# A nanobody against the strands and helices of a lactate dehydrogenase

The surface this nanobody covers, on a lactate dehydrogenase from Hymenobacteraceae, is a stretch of exposed strand flanked by helices. One helix offers a lysine and a hydrophobic nook, the other a pair of aromatic rings. The nanobody's CDR3 runs along the strand, while CDR1 and CDR2 meet the aromatic side.

Target sequence: MKVIAYGIRPSEKGLLAQANHKKHEITLISNPLSAETAFYAQGKEAVIVFAPSGVSGHALKVLAALGIRFIATRFDGPGPGSPGKGTAARLGILWANVTVPSTPGQAPSLEDLQRAAAQTIRQLDDWQLLA

Starting nanobody: QVQLVESGGGVVQAGGSLRLSCAASGSISKYSFAAWYRQAPGNVRRLVAAINLDNGATNYEDSVRGRFTISRDNAENTVSLQMNSLKPEDTAIYYCNVFKLETLDGPGYRSWGQGTQVTVSS

Predicted starting complex, target first:
């Protein structure tokens, strides 16, 4: 599946690559997802968002117009959910959140980040069956 | 690495037009995007317009939308920026760029031109 990941940090690239095993073509952009940066998702089927914040309604409208069908988000720690999920549903975009377990005030362990990477790729695998 | 050479810059009065051209020294087939950036004095270089080299789709910064048109010529290996209804705030050095974003499996590629000055007088 053709995928673009927004806001990925260098420390997580290796973990995602190990989990992916060259299965999906995952394009990387360090910029956060916005209405302006959503253009780079052209020709992609899915988006991964590595950000503590949600996805704006304007960015979602651009992604939907580009034919994006799937969004996976990565939480950093406990949170109230993902702003933009309701708008994505109205636009026909399937949304999955990959939670990274954390204790307040502590960074996630390497094992937690490895599991989150594997879960992210598993979600892409499941979505590829629908495509 | 391809070399990019911009041309078509100059001095023009407000409301006028200019056409910038970016000629590549070789094939740009390994790149996914071509873009124009601009840098005004005392500011950072900012995206103006981009074109997807695979399908021709375009994107524009809000302040130039409807006034500027990015295009490419497959036969001539060139990228152009038609600039209409020019304003003094469009005054900048304009840079051509071709790039391919990094993937998990391979590096990105990026080449810059040296820039061409556009000056819009009131």
């Amino acid at each position: 599946m053709k995928v673009i990941a927004y806001g990925i940090r260098p420390s997580e690239k290796g973990l995602l690559a190990q989990a992916n095993h060259k299965k999906h073509e995952i394009t990387l952009i360090s910029n956060p997802l916005s209405a302006e940066t959503a253009f780079y998702a052209q020709g992609k089927e899915a988006v991964i968002v590595f950000a503590p914040s949600g996805v704006s309604g304007h960015a979602l409208k651009v992604l939907a117009a580009l034919g994006i069908r799937f969004i996976a988000t990565r939480f950093d720690g406990p949170g109230p959910g993902s702003p933009g999920k309701g708008t994505a549903a109205r636009l026909g975009i399937l949304w999955a959140n990959v939670t990274v377990p954390s204790t307040p005030g502590q960074a996630p362990s390497l094992e937690d980040l490895q599991r989150a990477a594997a879960q992210t790729i598993r979600q892409l695998d499941d979505w590829q069956l629908l495509a | 690495q391809v070399q990019l050479v911009e041309s078509g810059g100059g001095v023009v009065q407000a409301g006028g037009s200019l056409r910038l051209s970016c000629a590549a020294s070789g094939s740009i087939s390994k790149y996914s995007f071509a873009a124009w950036y601009r840098q005004a004095p005392g500011n950072v270089r900012r995206l103006v317009a981009a074109i997807n080299l695979d399908n021709g789709a375009t994107n524009y910064e809000d302040s130039v939308r409807g006034r500027f048109t990015i295009s490419r010529d497959n036969a001539e290996n060139t990228v152009s920026l038609q600039m209409n209804s020019l304003k003094p705030e469009d005054t900048a050095i304009y840079y051509c760029n071709v790039f391919k974003l990094e993937t998990l499996d391979g590096p990105g590629y990026r080449s810059w031109g040296q820039g061409t000055q556009v000056t819009v007088s009131s």

Residues are numbered sequentially along each chain, not by an antibody scheme. All structures here are modeled, so read every effect on binding as a prediction, not a measurement. Each candidate is built from and compared with the template, the best design so far.

## CDR2 and the base of CDR3

L53I is predicted to be tolerated, with no real gain or loss. Neither leucine nor isoleucine at this CDR2 position keeps steady contact with the target, which probably explains the indifference. The template keeps Leu53.

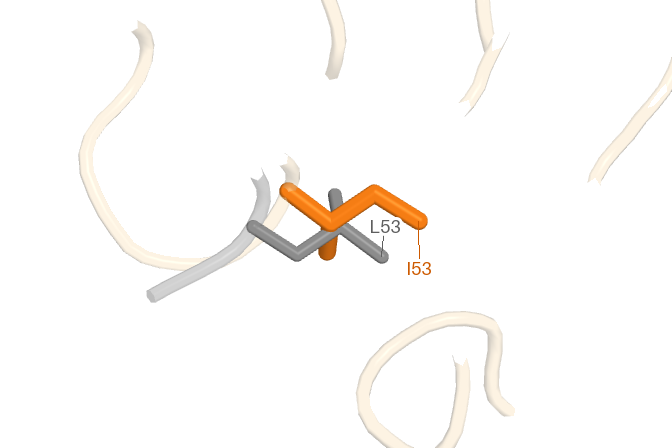
L53I, with no target residue near enough to draw; close-ups show the old side chain in gray, the new one in orange and target residues in blue. Each close-up shows one of several predicted models, with close polar atoms joined by dashes; the description keeps to bonds found in a majority of the models.

F99A is expected to reduce affinity. The binder's Phe99, in CDR3, rests against the target's Tyr40, whereas alanine makes no lasting contact. A methyl group seems too short to replace that ring-to-ring packing.

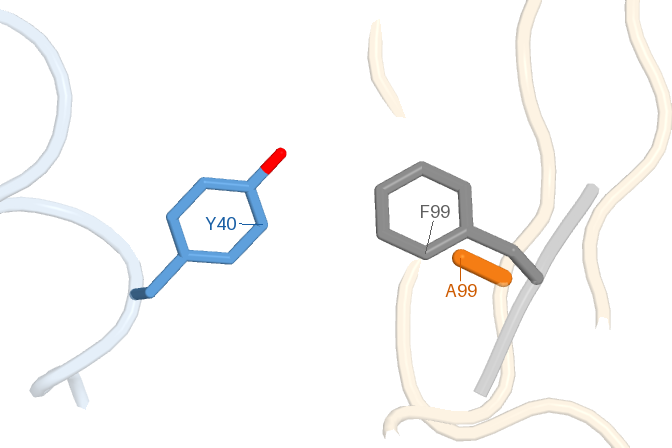
F99A beside target Tyr40.

## CDR3 along the target strand

E102Y is predicted to be severely damaging. The binder's Glu102 forms a salt bridge with target Lys13, packs against target Leu28 and hydrogen-bonds to it backbone to backbone. With tyrosine, the model finds no reliable binding arrangement. Losing the negative charge is a plausible cause.

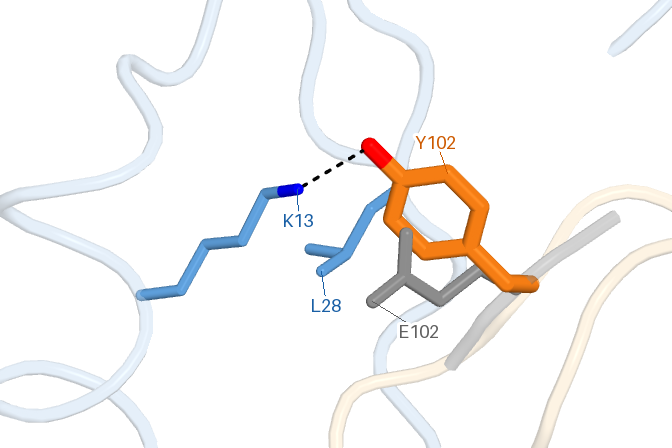
E102Y with target Lys13 and Leu28.

T103D is also expected to reduce affinity sharply. The binder's Thr103 lies against target Ile26 and Thr27, and the aspartate variant cannot be placed with confidence. Threonine is branched and suits extended backbone; aspartate favors strands less and may push a charge against a partly nonpolar surface.

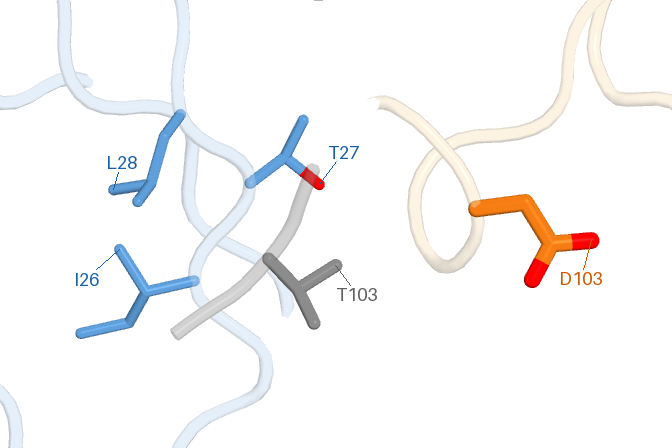
T103D laid onto the template's pose, with target Ile26, Thr27 and Leu28.

For E102W, the prediction is again heavy damage. No dependable complex emerges, so there are no new contacts to read. Like tyrosine, tryptophan is bulky and cannot replace glutamate's charge pairing with the target's Lys13.

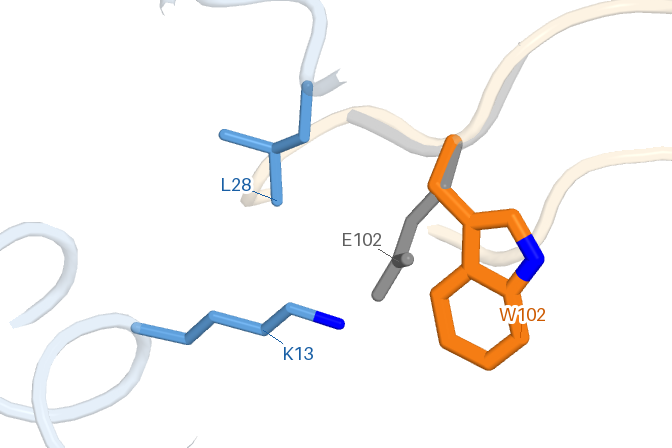
E102W with target Lys13 and Leu28.

L101I is predicted to be damaging. Leu101 in CDR3 packs against target Thr27 and Tyr40; isoleucine keeps both and also reaches Ile29. The contacts do not explain the loss, though branching closer to the backbone may fit less comfortably.

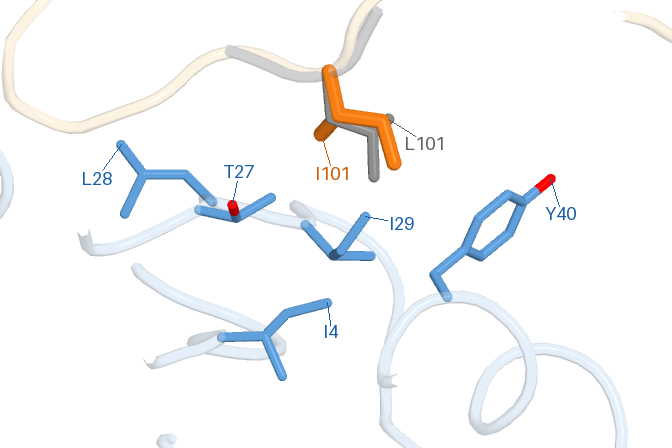
L101I among target Thr27, Ile29 and Tyr40.

Together, L101V/T103W are expected to cause a large drop in affinity. The modeled complex becomes uncertain. Valine shortens the side chain facing target Thr27 and Tyr40, while tryptophan adds considerable bulk beside Ile26 and Thr27. Either could be responsible, and the template is still the starting design.

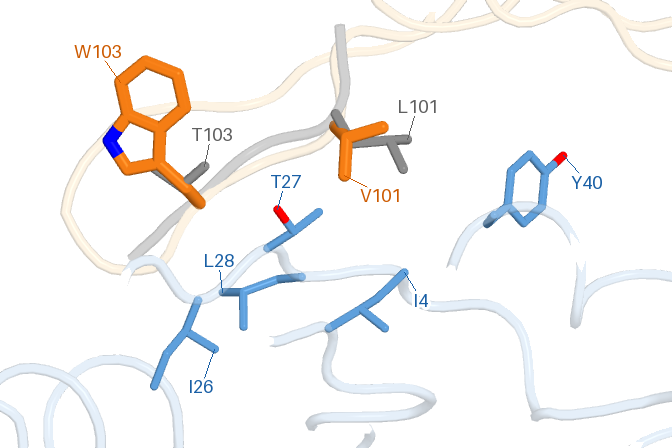
L101V/T103W with target Ile26, Thr27, Leu28 and Tyr40.

## Around the target's aromatic helix

N59W/F99W is predicted to be damaging. The partners stay the same: binder position 59, in CDR2, meets target Phe39, and position 99 meets Tyr40. The larger rings find nothing new to touch, but the contacts reveal neither why the pair does worse nor which swap is at fault.

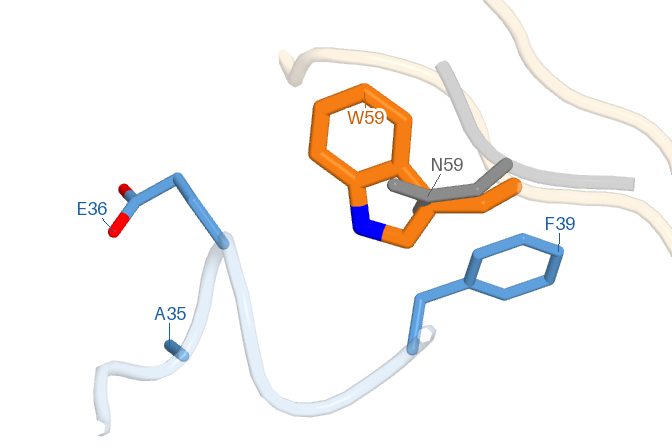
The N59W swap with target Ala35, Glu36 and Phe39.

F33W is expected to enhance affinity. Phe33 in CDR1 sits against the target's Phe39 and Tyr40. Tryptophan keeps that aromatic cluster and extends to Gln42 in the following target loop, and this wider coverage may account for the gain. The candidate becomes the template.

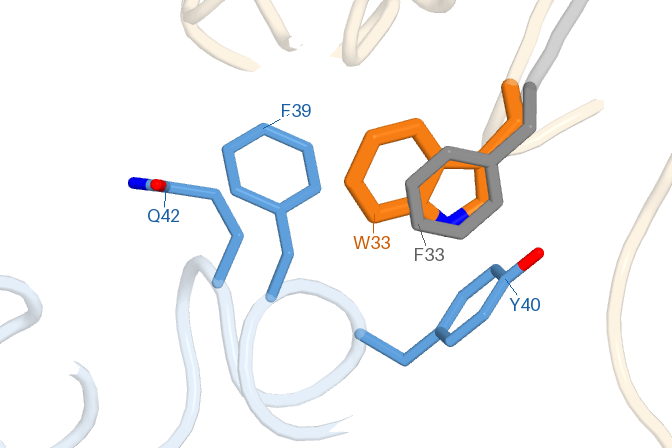
F33W with target Phe39, Tyr40 and Gln42.

N55F leaves predicted affinity about unchanged. In this template, Asn55 of CDR2 touches target Gln42, and phenylalanine spreads onto Gly43 as well. The extra contact brings no clear benefit, and the swap is set aside.

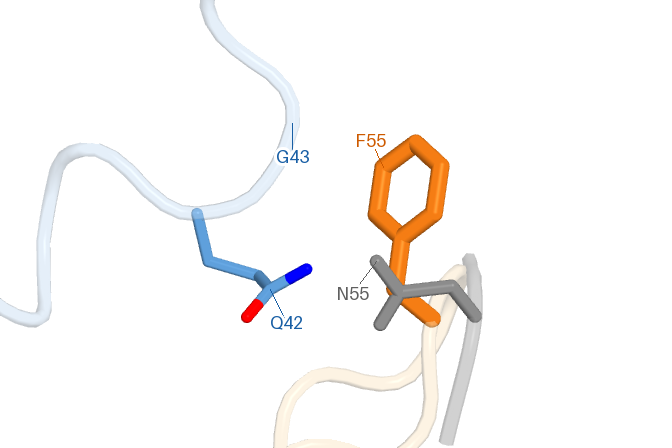
N55F with target Gln42 and Gly43.

The combination N55F/L101F is predicted to be advantageous. The binder's Phe55 again covers target Gln42 and Gly43, while Phe101 adds Ile29 to leucine's contacts with Thr27 and Tyr40. Since N55F alone made little difference, L101F is the likelier contributor, although the two may cooperate. Isoleucine reached Ile29 too and did worse, so the ring's shape probably matters more than reach alone. Both swaps join Trp33 in the template.

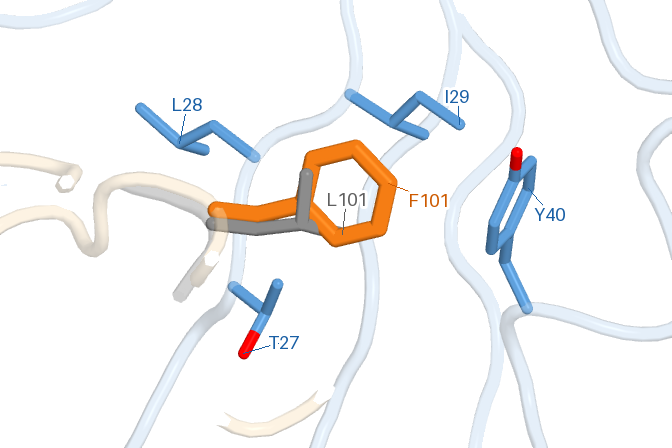
The L101F swap with target Thr27, Ile29 and Tyr40.

## The CDR3 tip and its neighbors

W33F/L104N is expected to reduce affinity drastically, and no trustworthy complex is modeled. In the template, the binder's Leu104 nestles among target Leu16, Ala17, Asn20, Ile26 and Leu28, with its backbone hydrogen-bonded to Ile26. Polar asparagine looks a poor match for this largely greasy nook, but the ring facing Phe39 and Tyr40 shrinks too, so this candidate cannot separate the effects.

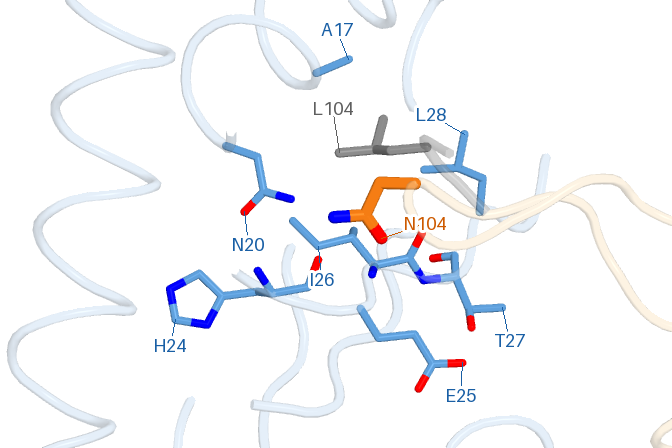
The L104N swap laid onto the template's pose, with target Ala17, Asn20, Ile26 and Leu28.

F101M is predicted to be damaging. Methionine still touches target Thr27 and Tyr40 but gives up Ile29. A flexible chain apparently fills this space less well than a flat, rigid ring, which supports a real role for the binder's Phe101.

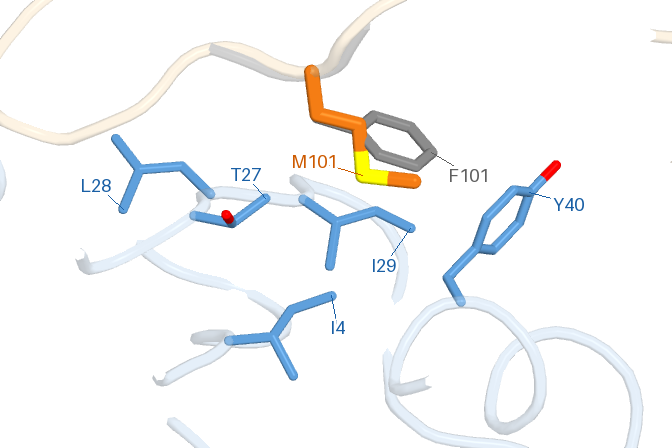
F101M with target Thr27, Ile29 and Tyr40.

With T103Y, affinity is expected to fall. Threonine's steady packing against target Ile26 and Thr27 gives way to a ring that only grazes those residues and Leu28. Taken with the aspartate result, this suggests that the position suits a compact, uncharged side chain.

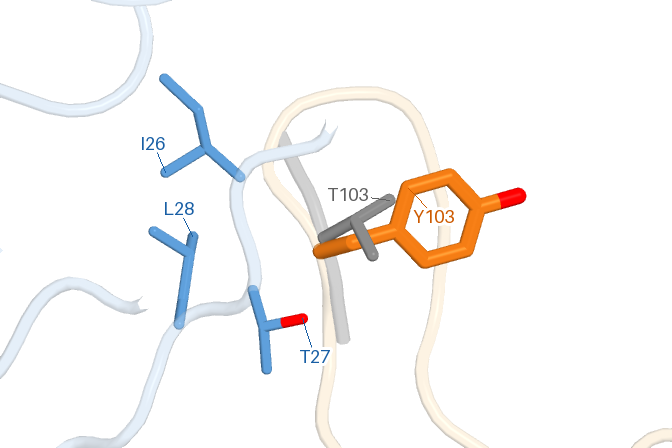
T103Y with target Ile26, Thr27 and Leu28.

## The two flanks of the site

W33F, returning CDR1 to its original residue, is predicted to be advantageous. Both rings pack against target Phe39 and Tyr40, and in this template tryptophan no longer reaches Gln42. With phenylalanine, hydrogen bonds appear elsewhere: binder Asn52 to target Gln42, and binder Asn59 to the backbone of target Glu36. The smaller ring may let CDR2 settle better now that Phe55 and Phe101 are present.

This candidate becomes the template. It also points to L104N as the likely source of the damage in W33F/L104N.

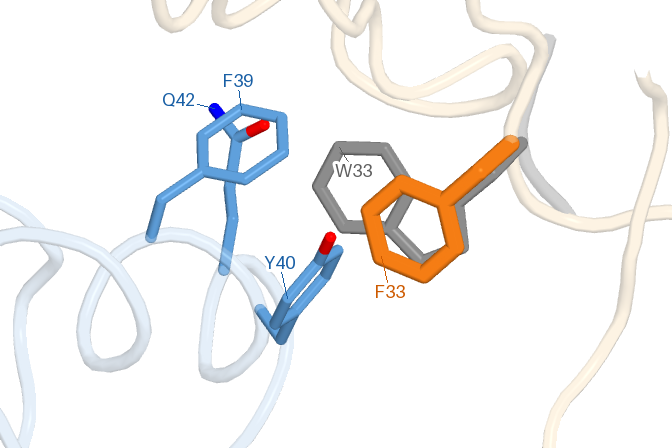
W33F with target Phe39, Tyr40 and Gln42.

E102K is expected to reduce affinity steeply. The binder no longer adopts a convincing position on the target. Lysine puts a positive charge where glutamate paired with target Lys13, probably turning attraction into repulsion.

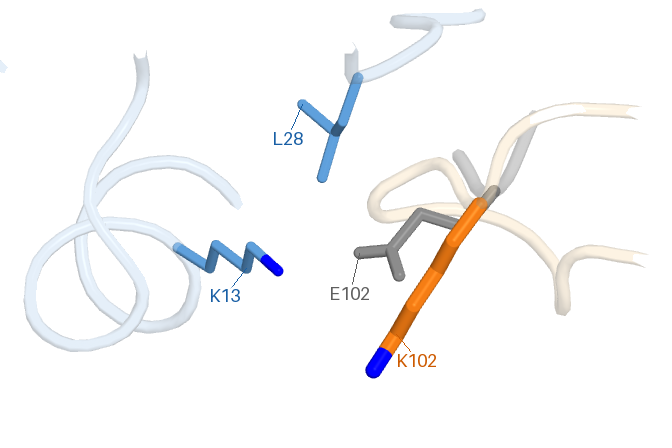
E102K laid onto the template's pose, with target Lys13 and Leu28.

I51F/E102Y is predicted to be damaging. Binder position 51, in CDR2, only brushes target Phe39 with either side chain. Tyr102 keeps the backbone hydrogen bond to target Leu28 but loses both the packing against it and the salt bridge to Lys13. That loss is the likelier cause, given the earlier swaps there. The setback is milder than for E102Y alone, but the template has also changed, so I51F cannot be credited with softening it.

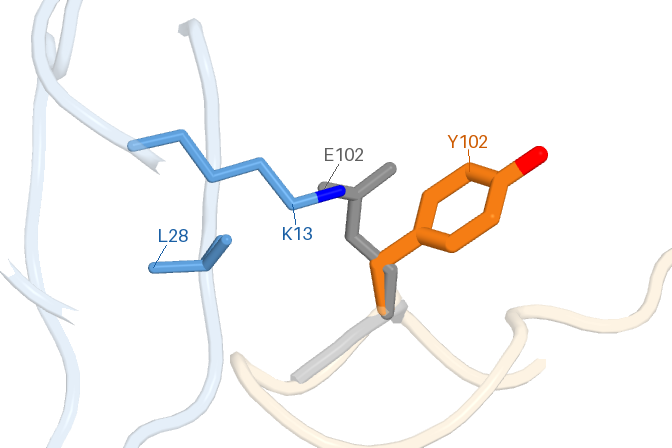
The E102Y swap with target Lys13 and Leu28.

## What this surface asks for

The best design carries N55F/L101F, with position 33 back at phenylalanine. Its interface is modeled with confidence, and it is predicted to bind far better than the starting nanobody.

Final nanobody: QVQLVESGGGVVQAGGSLRLSCAASGSISKYSFAAWYRQAPGNVRRLVAAINLDFGATNYEDSVRGRFTISRDNAENTVSLQMNSLKPEDTAIYYCNVFKFETLDGPGYRSWGQGTQVTVSS

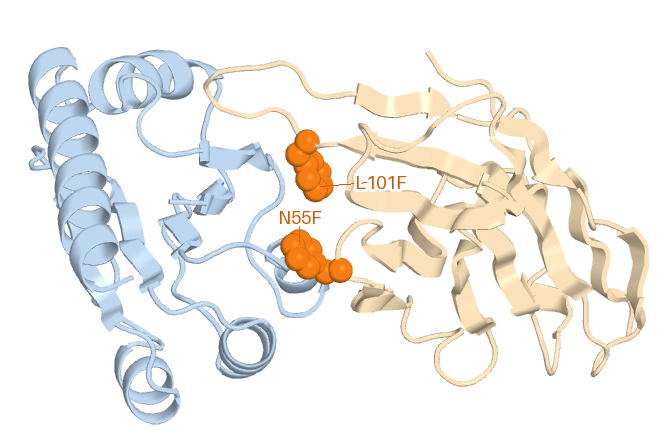
The final complex, with the target in pale blue, the binder in pale orange and side chains that differ from the start as orange spheres.

The predictions favor a CDR3 that pairs its backbone with the target strand at Ile26 and Leu28. Along it, the binder does best with glutamate at 102 facing target Lys13, compact threonine at 103, and leucine at 104 in the hydrophobic nook.

Around the target's Tyr40, they favor phenylalanines at binder positions 33, 99 and 101. Tryptophan at 33 helps in the starting design but loses out once Phe55 and Phe101 are present. In CDR2, Asn52 and Asn59 supply hydrogen bonds, while Phe55 covers target Gln42 and Gly43 with no clear benefit by itself.

The modeled results argue against aromatic or positive side chains at binder position 102, aspartate or a large ring at 103, and probably a polar residue at 104. They also disfavor trimming Phe99 to alanine, putting isoleucine or methionine at 101, and placing tryptophans at 59 and 99 together.